# Sequence Changes in a Minibinder against an ABM Domain-Containing Protein

The surface that this binder covers on its target, the ABM domain-containing protein, has three parts: the exposed side of the helices, a loop rich in prolines, and the strand that follows the loop. The helices offer both acidic and basic side chains, the loop is mostly greasy, and the strand offers backbone groups as well as a large aromatic ring. The binder is a minibinder of 75 residues. All structures here are computed, and each effect comes from comparing how a structure prediction model scores the interfaces; nothing is measured.

Target sequence: MFGTIAKMKFKPGSVEKMQASMKEFEGRQVKGFLFNTVYRSQADPDEVWLVIGFEDEASYRANADNPETDRMARQMQEMMVAPPEWHDGEIVSMQRAEDRART

Starting design: GFEEFMRAYKEEIFRLLYFDEAPEDEIVERLVRIFGSPETLERFARENARYFGSMGAFQRRVLRRVAERLEAAAQ

A model of the two together, with the target as the first chain:
């Protein structure tokens, strides 16, 4: 498994717009995609952390070069105040709680 | 040296790559002038690789084109 943790800083008020814009891409069939999770920093409500996982590095890189992914990225970049920071790496462990109610 | 280059140009380079609305060809031309040499671009790309991740296809394409122009000019 391979993926990234990205740090993104948005214009004030834009995180909600970013979330609405991302719904446009829900349901896309992406080869090797496993999950994404988006955090909003408690210390800075305009800072977002994106966590993405893929089956392997090849599928991760293929998605990164996909024109549709690039279009989405450029839409998100318009709402940012700084370049995103990407922390690519091998996912060496992933565990999930049992399939029961979450708090 | 390279530190002076980064102090002088880092903000403009990232503005061109992420926040400028000019056509891609114009952005490439401006960056060719700023970097000036393949060696400067190679070091910039290596030291700033964290900015060109999965949602950076446009930025990676632009830098590839700049590299091609600088290599051609150096020959």
């Amino acid at each position: 498994m391979f993926g990234t943790i990205a740090k993104m800083k948005f214009k004030p008020g834009s995180v909600e717009k970013m979330q609405a814009s991302m719904k446009e891409f829900e349901g896309r069939q992406v080869k090797g995609f496993l999950f994404n999770t988006v955090y909003r920093s408690q210390a800075d409500p305009d800072e977002v952390w994106l966590v993405i996982g893929f089956e392997d590095e090849a599928s991760y890189r293929a998605n990164a070069d996909n024109p549709e992914t690039d279009r989405m990225a450029r839409q998100m970049q318009e709402m940012m105040v700084a370049p995103p920071e990407w922390h690519d790496g091998e996912i060496v462990s992933m565990q999930r709680a049992e399939d029961r109610a979450r708090t | 040296g390279f530190e002076e280059f980064m102090r002088a140009y880092k903000e403009e380079i990232f503005r061109l790559l992420y926040f400028d609305e000019a056509p891609e060809d114009e952005i490439v031309e401006r960056l060719v002038r700023i970097f000036g040499s393949p060696e400067t671009l190679e070091r910039f790309a290596r030291e700033n690789a964290r900015y060109f991740g999965s949602m950076g296809a446009f930025q990676r394409r632009v830098l590839r084109r700049v590299a091609e122009r600088l290599e051609a000019a150096a020959q």

On the target, the helices contribute Y60, R61, A64, D65, D70, A73, R74 and Q77, the loop runs from M80 to P84, and the strand supplies E85 to D88. In the starting model, helix 1 of the binder lays F14, Y18 and F19 against the loop. The binder's helix 3 brings R50 and Y51 to the strand and to P83. The loop after it, with S54 and M55, sits near the target's Y60 and W86, and the binder's helix 4 places A57, F58, Q59 and R60 along the target's helices. Each variant below changes the best design so far, and a swap is carried forward only if the variant ranks higher.

## 1. G53N

The first variant makes the swap G53N at the end of the binder's helix 3, and the predicted effect is negative: it ranks lower than the starting design, which stays the reference. Glycine has no side chain, and G53 makes only slight contact with the target's W86. With asparagine, the model does not settle on a reliable interface, so no new contacts can be read. Asparagine is larger and polar, and it may fit poorly here in this sequence, but the contacts cannot confirm that.

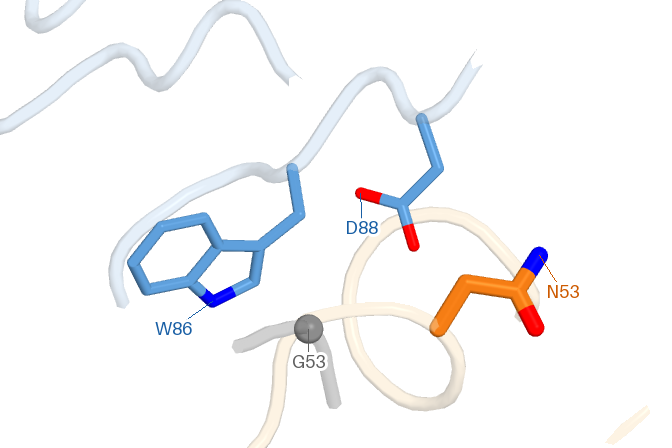
G53N laid onto the earlier design's pose, near the target's W86 and D88, with the old side chain in gray, the new one in orange and the target's residues in blue. Only one of the repeated predictions is pictured each time, with dashes for its possible hydrogen bonds; the text goes by what most predictions agree on, which may be fewer bonds.

## 2. F19W/R50V

This variant joins F19W on helix 1 to R50V on helix 3, and the predicted effect is strongly positive; it ranks far higher and becomes the best design so far. F19 rests on the target's A82 and P83. W19 reaches more of the loop, touching M80, V81, A82 and P83, and its side chain also hydrogen-bonds to the backbone of Q77. V50 keeps the backbone pairing with the target's W86 that R50 had, and adds side-chain contact with E85, W86 and H87. The larger aromatic surface on a greasy loop probably helps, but the two swaps arrive together and their shares cannot be separated.

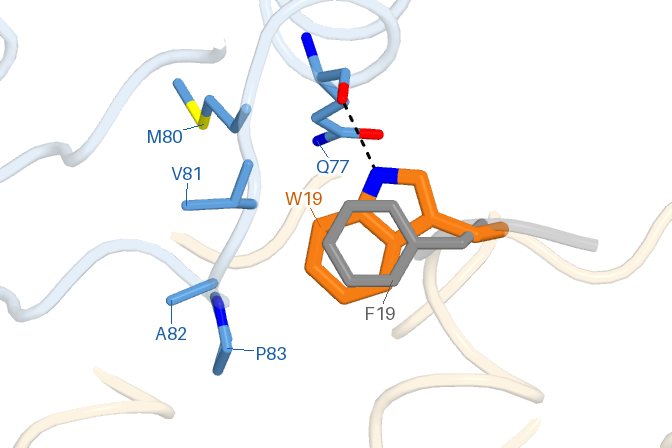
F19W beside the target's Q77, M80, V81, A82 and P83.

## 3. W19L/R60L

Here W19L on helix 1 is paired with R60L on helix 4. The variant ranks far lower, so both positions revert. In the best design so far, W19 covers the target's loop and bonds to the backbone of Q77, while the binder's R60 forms a salt bridge with D65, touches A64 and hydrogen-bonds to its backbone. Leucine can do neither polar job: it has no ring nitrogen and no charge. That loss plausibly matters, though the model gives no dependable interface to inspect, and the pair leaves the blame undivided.

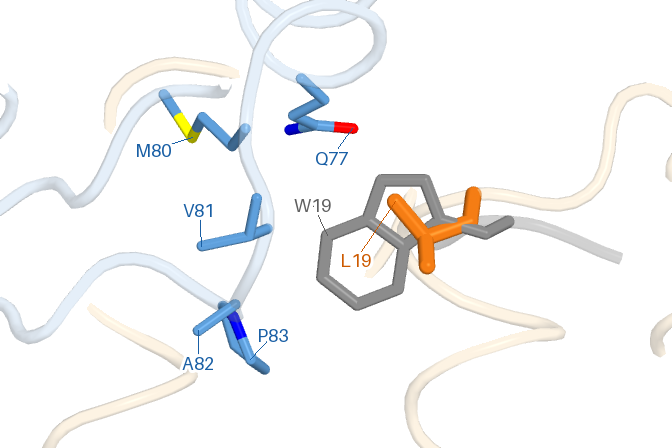
W19L beside the target's Q77, M80, V81, A82 and P83.

## 4. F14V/R60K

F14V, on helix 1, is tested together with R60K, on helix 4, and the predicted effect is again strongly negative; the best design so far is kept. V14 still touches the target's P83, as F14 does, but with a smaller side chain and no ring. K60 keeps the salt bridge with the target's D65 yet loses both the contact with A64 and the hydrogen bond to its backbone. A positive charge at binder position 60 therefore does not preserve everything arginine does. Either swap, or both, could account for the drop.

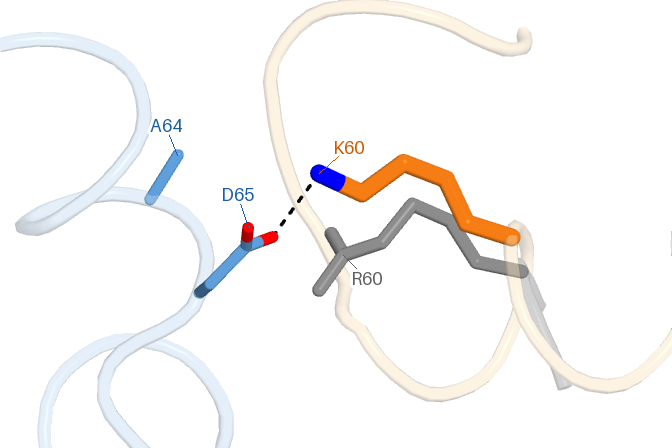
R60K beside the target's A64 and D65.

## 5. R60H

With R60H as its only swap, this variant ranks lower, and arginine stays at binder position 60. H60 holds no lasting contact with the target, so the salt bridge with D65 and the hydrogen bond to the A64 backbone both disappear. Nearby, the binder's G53 and A57 lose their backbone hydrogen bonds to the target's R61 and D70, while M55 gains contact with T69 and W86. Histidine is shorter than arginine and often uncharged, which probably makes it a weak partner for an acidic residue.

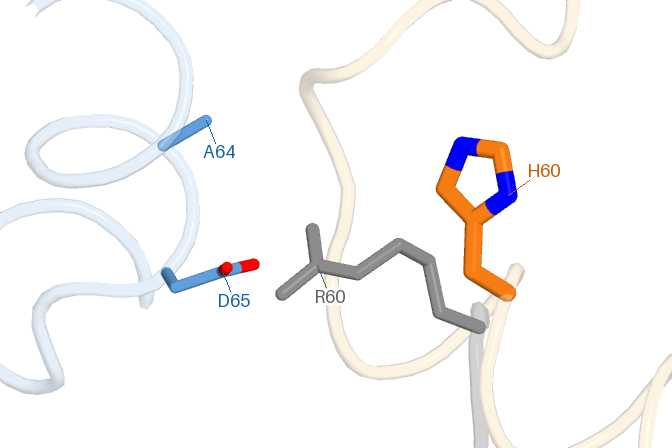
R60H beside the target's A64 and D65.

## 6. S54P

The swap S54P falls in the binder's loop between helices 3 and 4, and the variant ranks lower; serine is retained. S54 hydrogen-bonds to the target's Y60 and rests against W86. P54 touches more residues, namely Y60, A64 and W86, but its side chain cannot form a hydrogen bond. The backbone hydrogen bonds from the binder's G53 and A57 are missing too. A likely reading is that added greasy contact does not repay the lost polar ones.

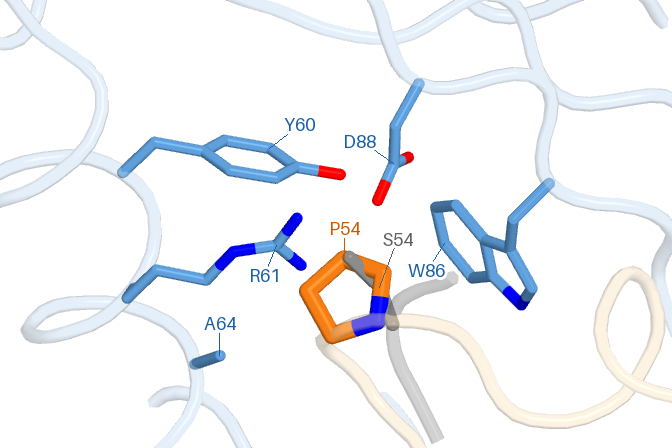
S54P beside the target's Y60, R61, A64, W86 and D88.

## 7. G56A

G56A adds a single methyl group in the same binder loop, and the predicted effect is positive: the variant ranks higher and becomes the best design so far. The new side chain itself does little, since G56 lies only lightly against the target's D70 and A56 only lightly against W86. Its neighbors shift more. S54 gains a backbone hydrogen bond to the target's D88 and, like M55, now touches Y60, while the backbone hydrogen bonds from G53 to R61 and from A57 to D70 are lost. These mixed changes do not clearly explain the gain.

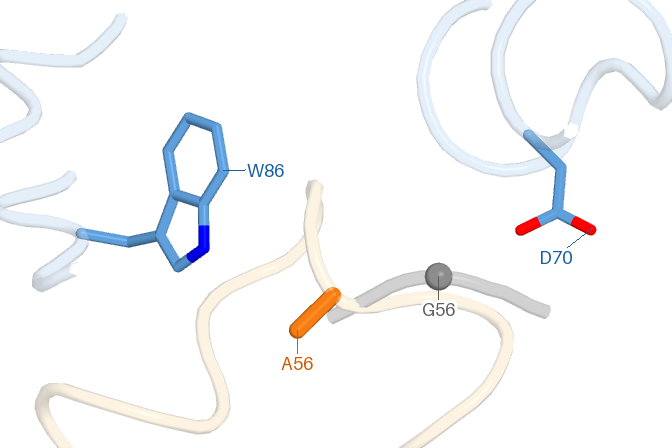
G56A beside the target's D70 and W86.

## 8. G53N

G53N returns, now in a binder that also carries W19, V50 and A56, and this time the predicted effect is positive. The variant ranks higher and replaces the best design so far. N53 uses its side chain to hydrogen-bond to the backbone of the target's W86, and its own backbone bonds to R61, where G53 made only faint contact with W86 and D88. The binder's S54 also regains a hydrogen bond to Y60, and A57 regains its backbone bond to D70. Asparagine's polar side chain plausibly suits the exposed backbone here, but the first trial shows that the benefit depends on the surrounding sequence. Which of the earlier changes makes the difference is not resolved.

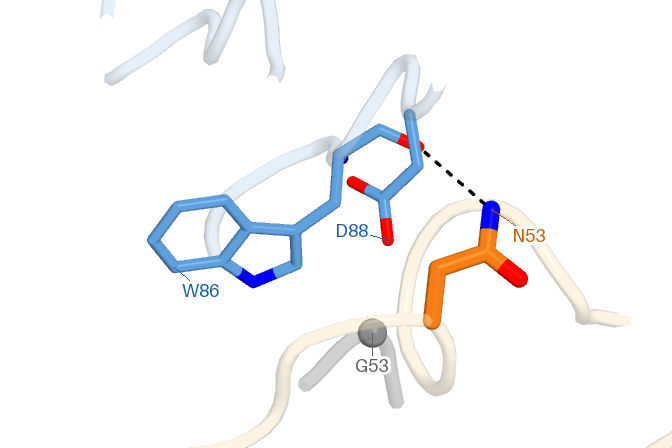
G53N beside the target's W86 and D88.

## 9. A56G/A57K

This variant combines A56G in the loop with A57K at the start of helix 4. The predicted effect is neutral, and the best design so far stands. G56 has no lasting contact, whereas A56 makes only slight ones. K57 reaches the target's D65 and D70, but the backbone hydrogen bond that A57 makes to D70 is gone, and the binder's F58 no longer touches R74. A positive side chain near two acidic residues looks suitable by charge, so its benefit may be offset by these losses.

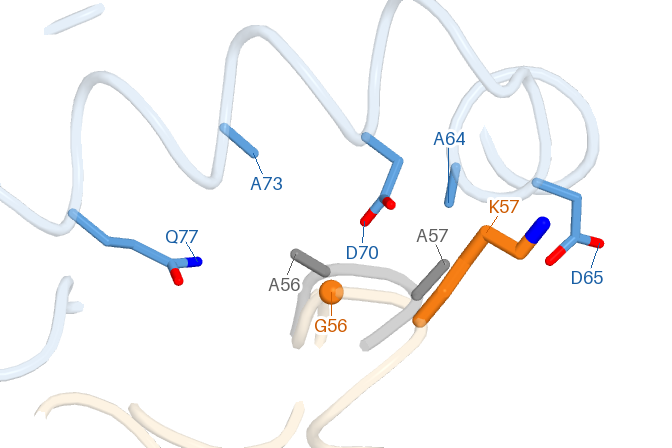
A57K and A56G beside the target's A64, D65, D70, A73 and Q77.

## 10. V50R/S54P

V50R restores the starting residue on helix 3 and is joined by S54P in the loop; the variant ranks far lower and is set aside. R50 forms a salt bridge with the target's E85 and keeps the backbone pairing with W86, though contact with H87 is lost. P54 touches Y60 and W86 but gives up the hydrogen bonds that S54 makes to Y60, R61 and D88. The binder's N53 also loses its bonds to R61 and the W86 backbone. One new salt bridge evidently does not make up for the rest, although the pair hides how much each swap costs.

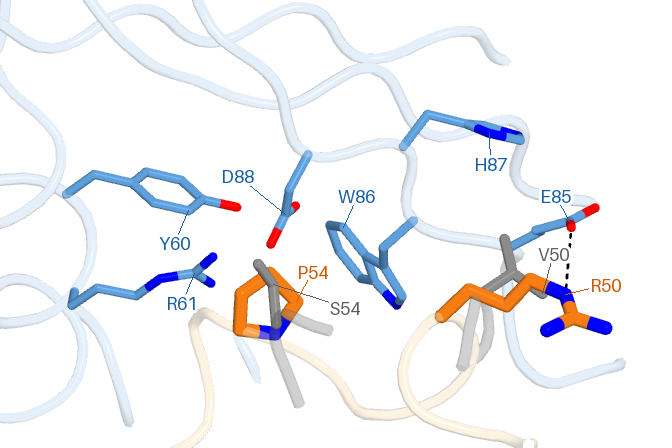
S54P and V50R beside the target's Y60, R61, E85, W86, H87 and D88.

## 11. Y51E/F58W

Y51E on helix 3 and F58W on helix 4 are made together, and the predicted effect is strongly negative, so neither is kept. In the best design so far, Y51 lies against the target's P83 and E85, while F58 touches R74 and makes a backbone hydrogen bond to D70. The model finds no trustworthy interface for the variant. Glutamate would bring a negative charge towards the target's own E85, a probable source of repulsion, but the effect of tryptophan at 58 cannot be told apart from it.

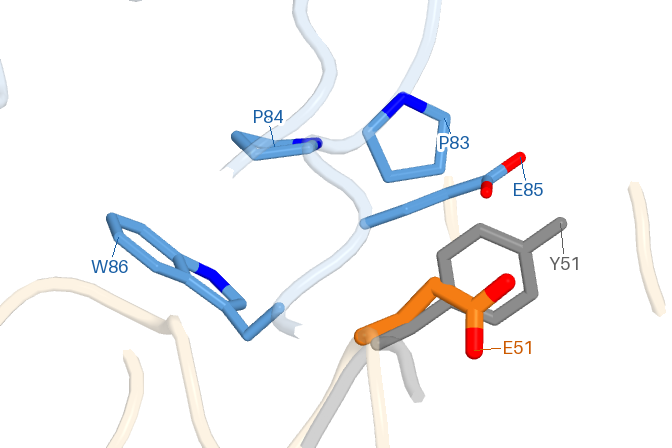
Y51E laid onto the earlier design's pose, near the target's P83, P84, E85 and W86.

## 12. A57K

A57K is now made alone, and the variant ranks level with the best design so far, which is left unchanged. K57 touches the target's D65 as well as D70, and here it keeps the backbone hydrogen bond to D70. The binder's F58 again loses contact with R74. The opposite charges may help a little and the weakened F58 contact may cost a little, which would fit the level result.

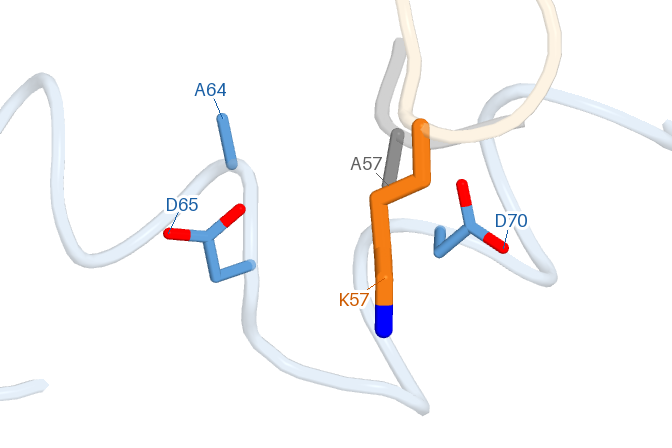
A57K beside the target's A64, D65 and D70.

## 13. S54A/F58Y

S54A in the loop accompanies F58Y on helix 4, and this variant ranks lower. The best design so far keeps serine and phenylalanine. A54 still rests on the target's W86 but has no hydroxyl, so the hydrogen bonds to Y60, R61 and D88 vanish. Y58 is left with only light contact with D70 and R74, without the backbone hydrogen bond to D70. Lost polarity at 54 is a reasonable suspect, yet the two swaps cannot be judged separately.

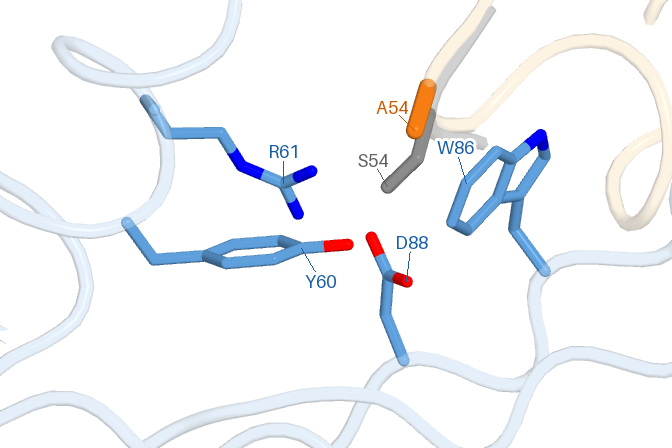
S54A beside the target's Y60, R61, W86 and D88.

## 14. Y51L

Y51L stands alone in this variant, and the predicted effect is strongly negative; tyrosine remains. L51 still touches the target's P83 and E85, so the direct contacts hardly differ. Around it, the binder loses the hydrogen bonds from S54 to R61, from the A57 backbone to D70 and from R60 to the A64 backbone. Leucine lacks tyrosine's aromatic ring and hydroxyl, and the interface probably depends on one or both.

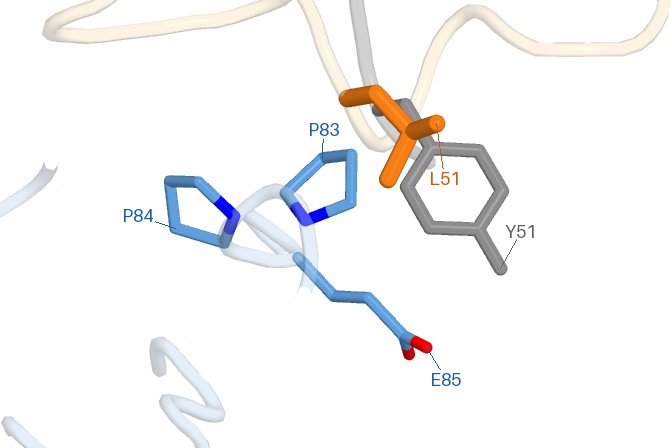
Y51L beside the target's P83, P84 and E85.

## 15. F58K

F58K replaces an aromatic side chain on helix 4 with a charged one, and the variant ranks far lower, so F58 is kept. K58 preserves both the backbone hydrogen bond to the target's D70 and the contact with R74. That contact now sets two positive charges side by side, which is the likeliest objection to lysine here. Bonds from the binder's N53 to R61, S54 to D88 and the A57 backbone to D70 are also lost.

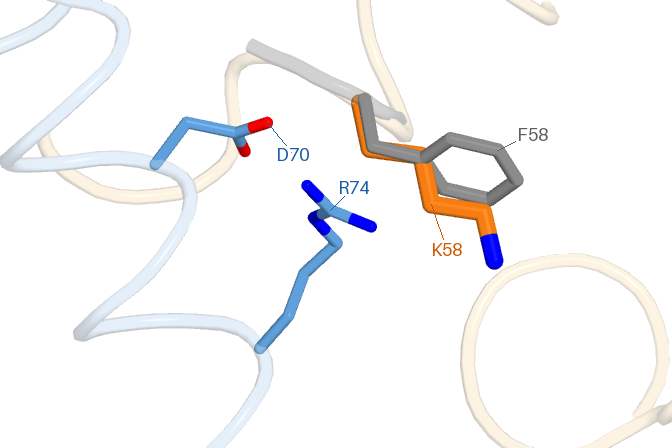
F58K beside the target's D70 and R74.

## 16. L16V

L16V shortens a greasy side chain on helix 1, and the predicted effect is neutral; the best design so far keeps its leucine. Neither L16 nor V16 has a lasting contact with the target, which is consistent with the level ranking.

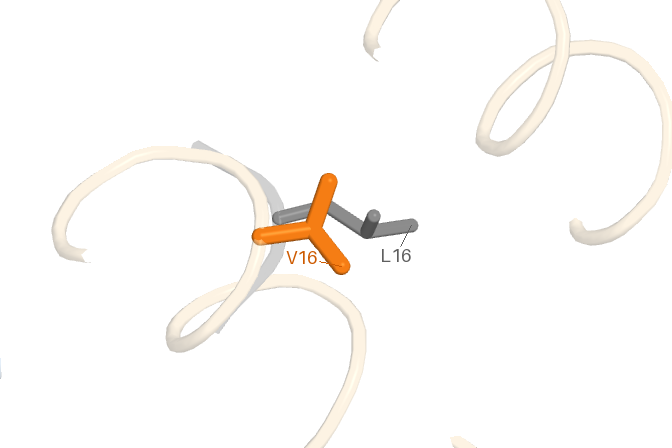
L16V, with no target residue close enough to be drawn.

## The resulting design and what the target wants

The best design overall carries F19W, R50V, G53N and G56A, and it ranks far higher than the starting design, with a confidently predicted interface.

Final design: GFEEFMRAYKEEIFRLLYWDEAPEDEIVERLVRIFGSPETLERFARENAVYFNSMAAFQRRVLRRVAERLEAAAQ

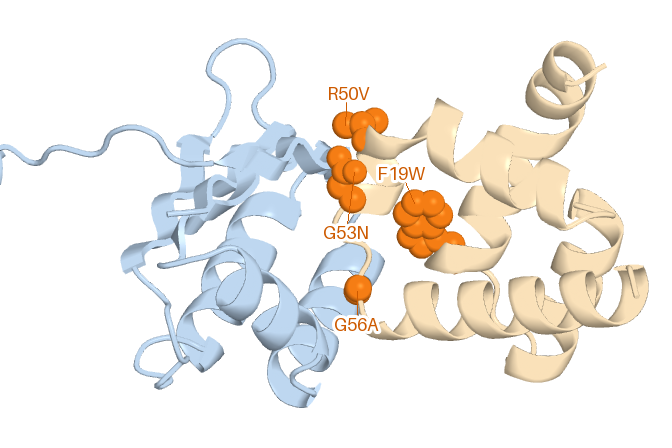
The whole final complex, with the target in pale blue, the binder in pale orange and the side chains that differ from the start as orange spheres.

The predictions favor aromatic side chains where the binder meets the target's loop and the start of its strand. Tyrosine at binder position 51 is the clearest case, since leucine alone costs a great deal even while touching the same residues. Tryptophan at 19 covers the loop broadly, and valine at 50 suits the strand, but their gain was seen only as a pair. F14 also touches P83, though its value is untested on its own.

Along the target's helices, the predictions favor phenylalanine at binder position 58 and advise against lysine there, next to the target's R74. At 60 they favor arginine, which meets both D65 and the A64 backbone; histidine alone ranks lower, and lysine and leucine fail only in combinations.

Between these regions, the binder needs small polar side chains. Serine at 54 can hydrogen-bond to Y60, R61 and D88, and proline there is best avoided. Asparagine at 53 is favored in the final sequence but not in the starting one. Alanine at 56 helped when introduced, yet returning to glycine alongside A57K made no difference, so its value may also depend on context. Positions 57 and 16 tolerate the swaps tried, which leaves them free for other needs. The broader caution is that keeping a contact is not enough: Y51L and F58K both do so and still rank far lower.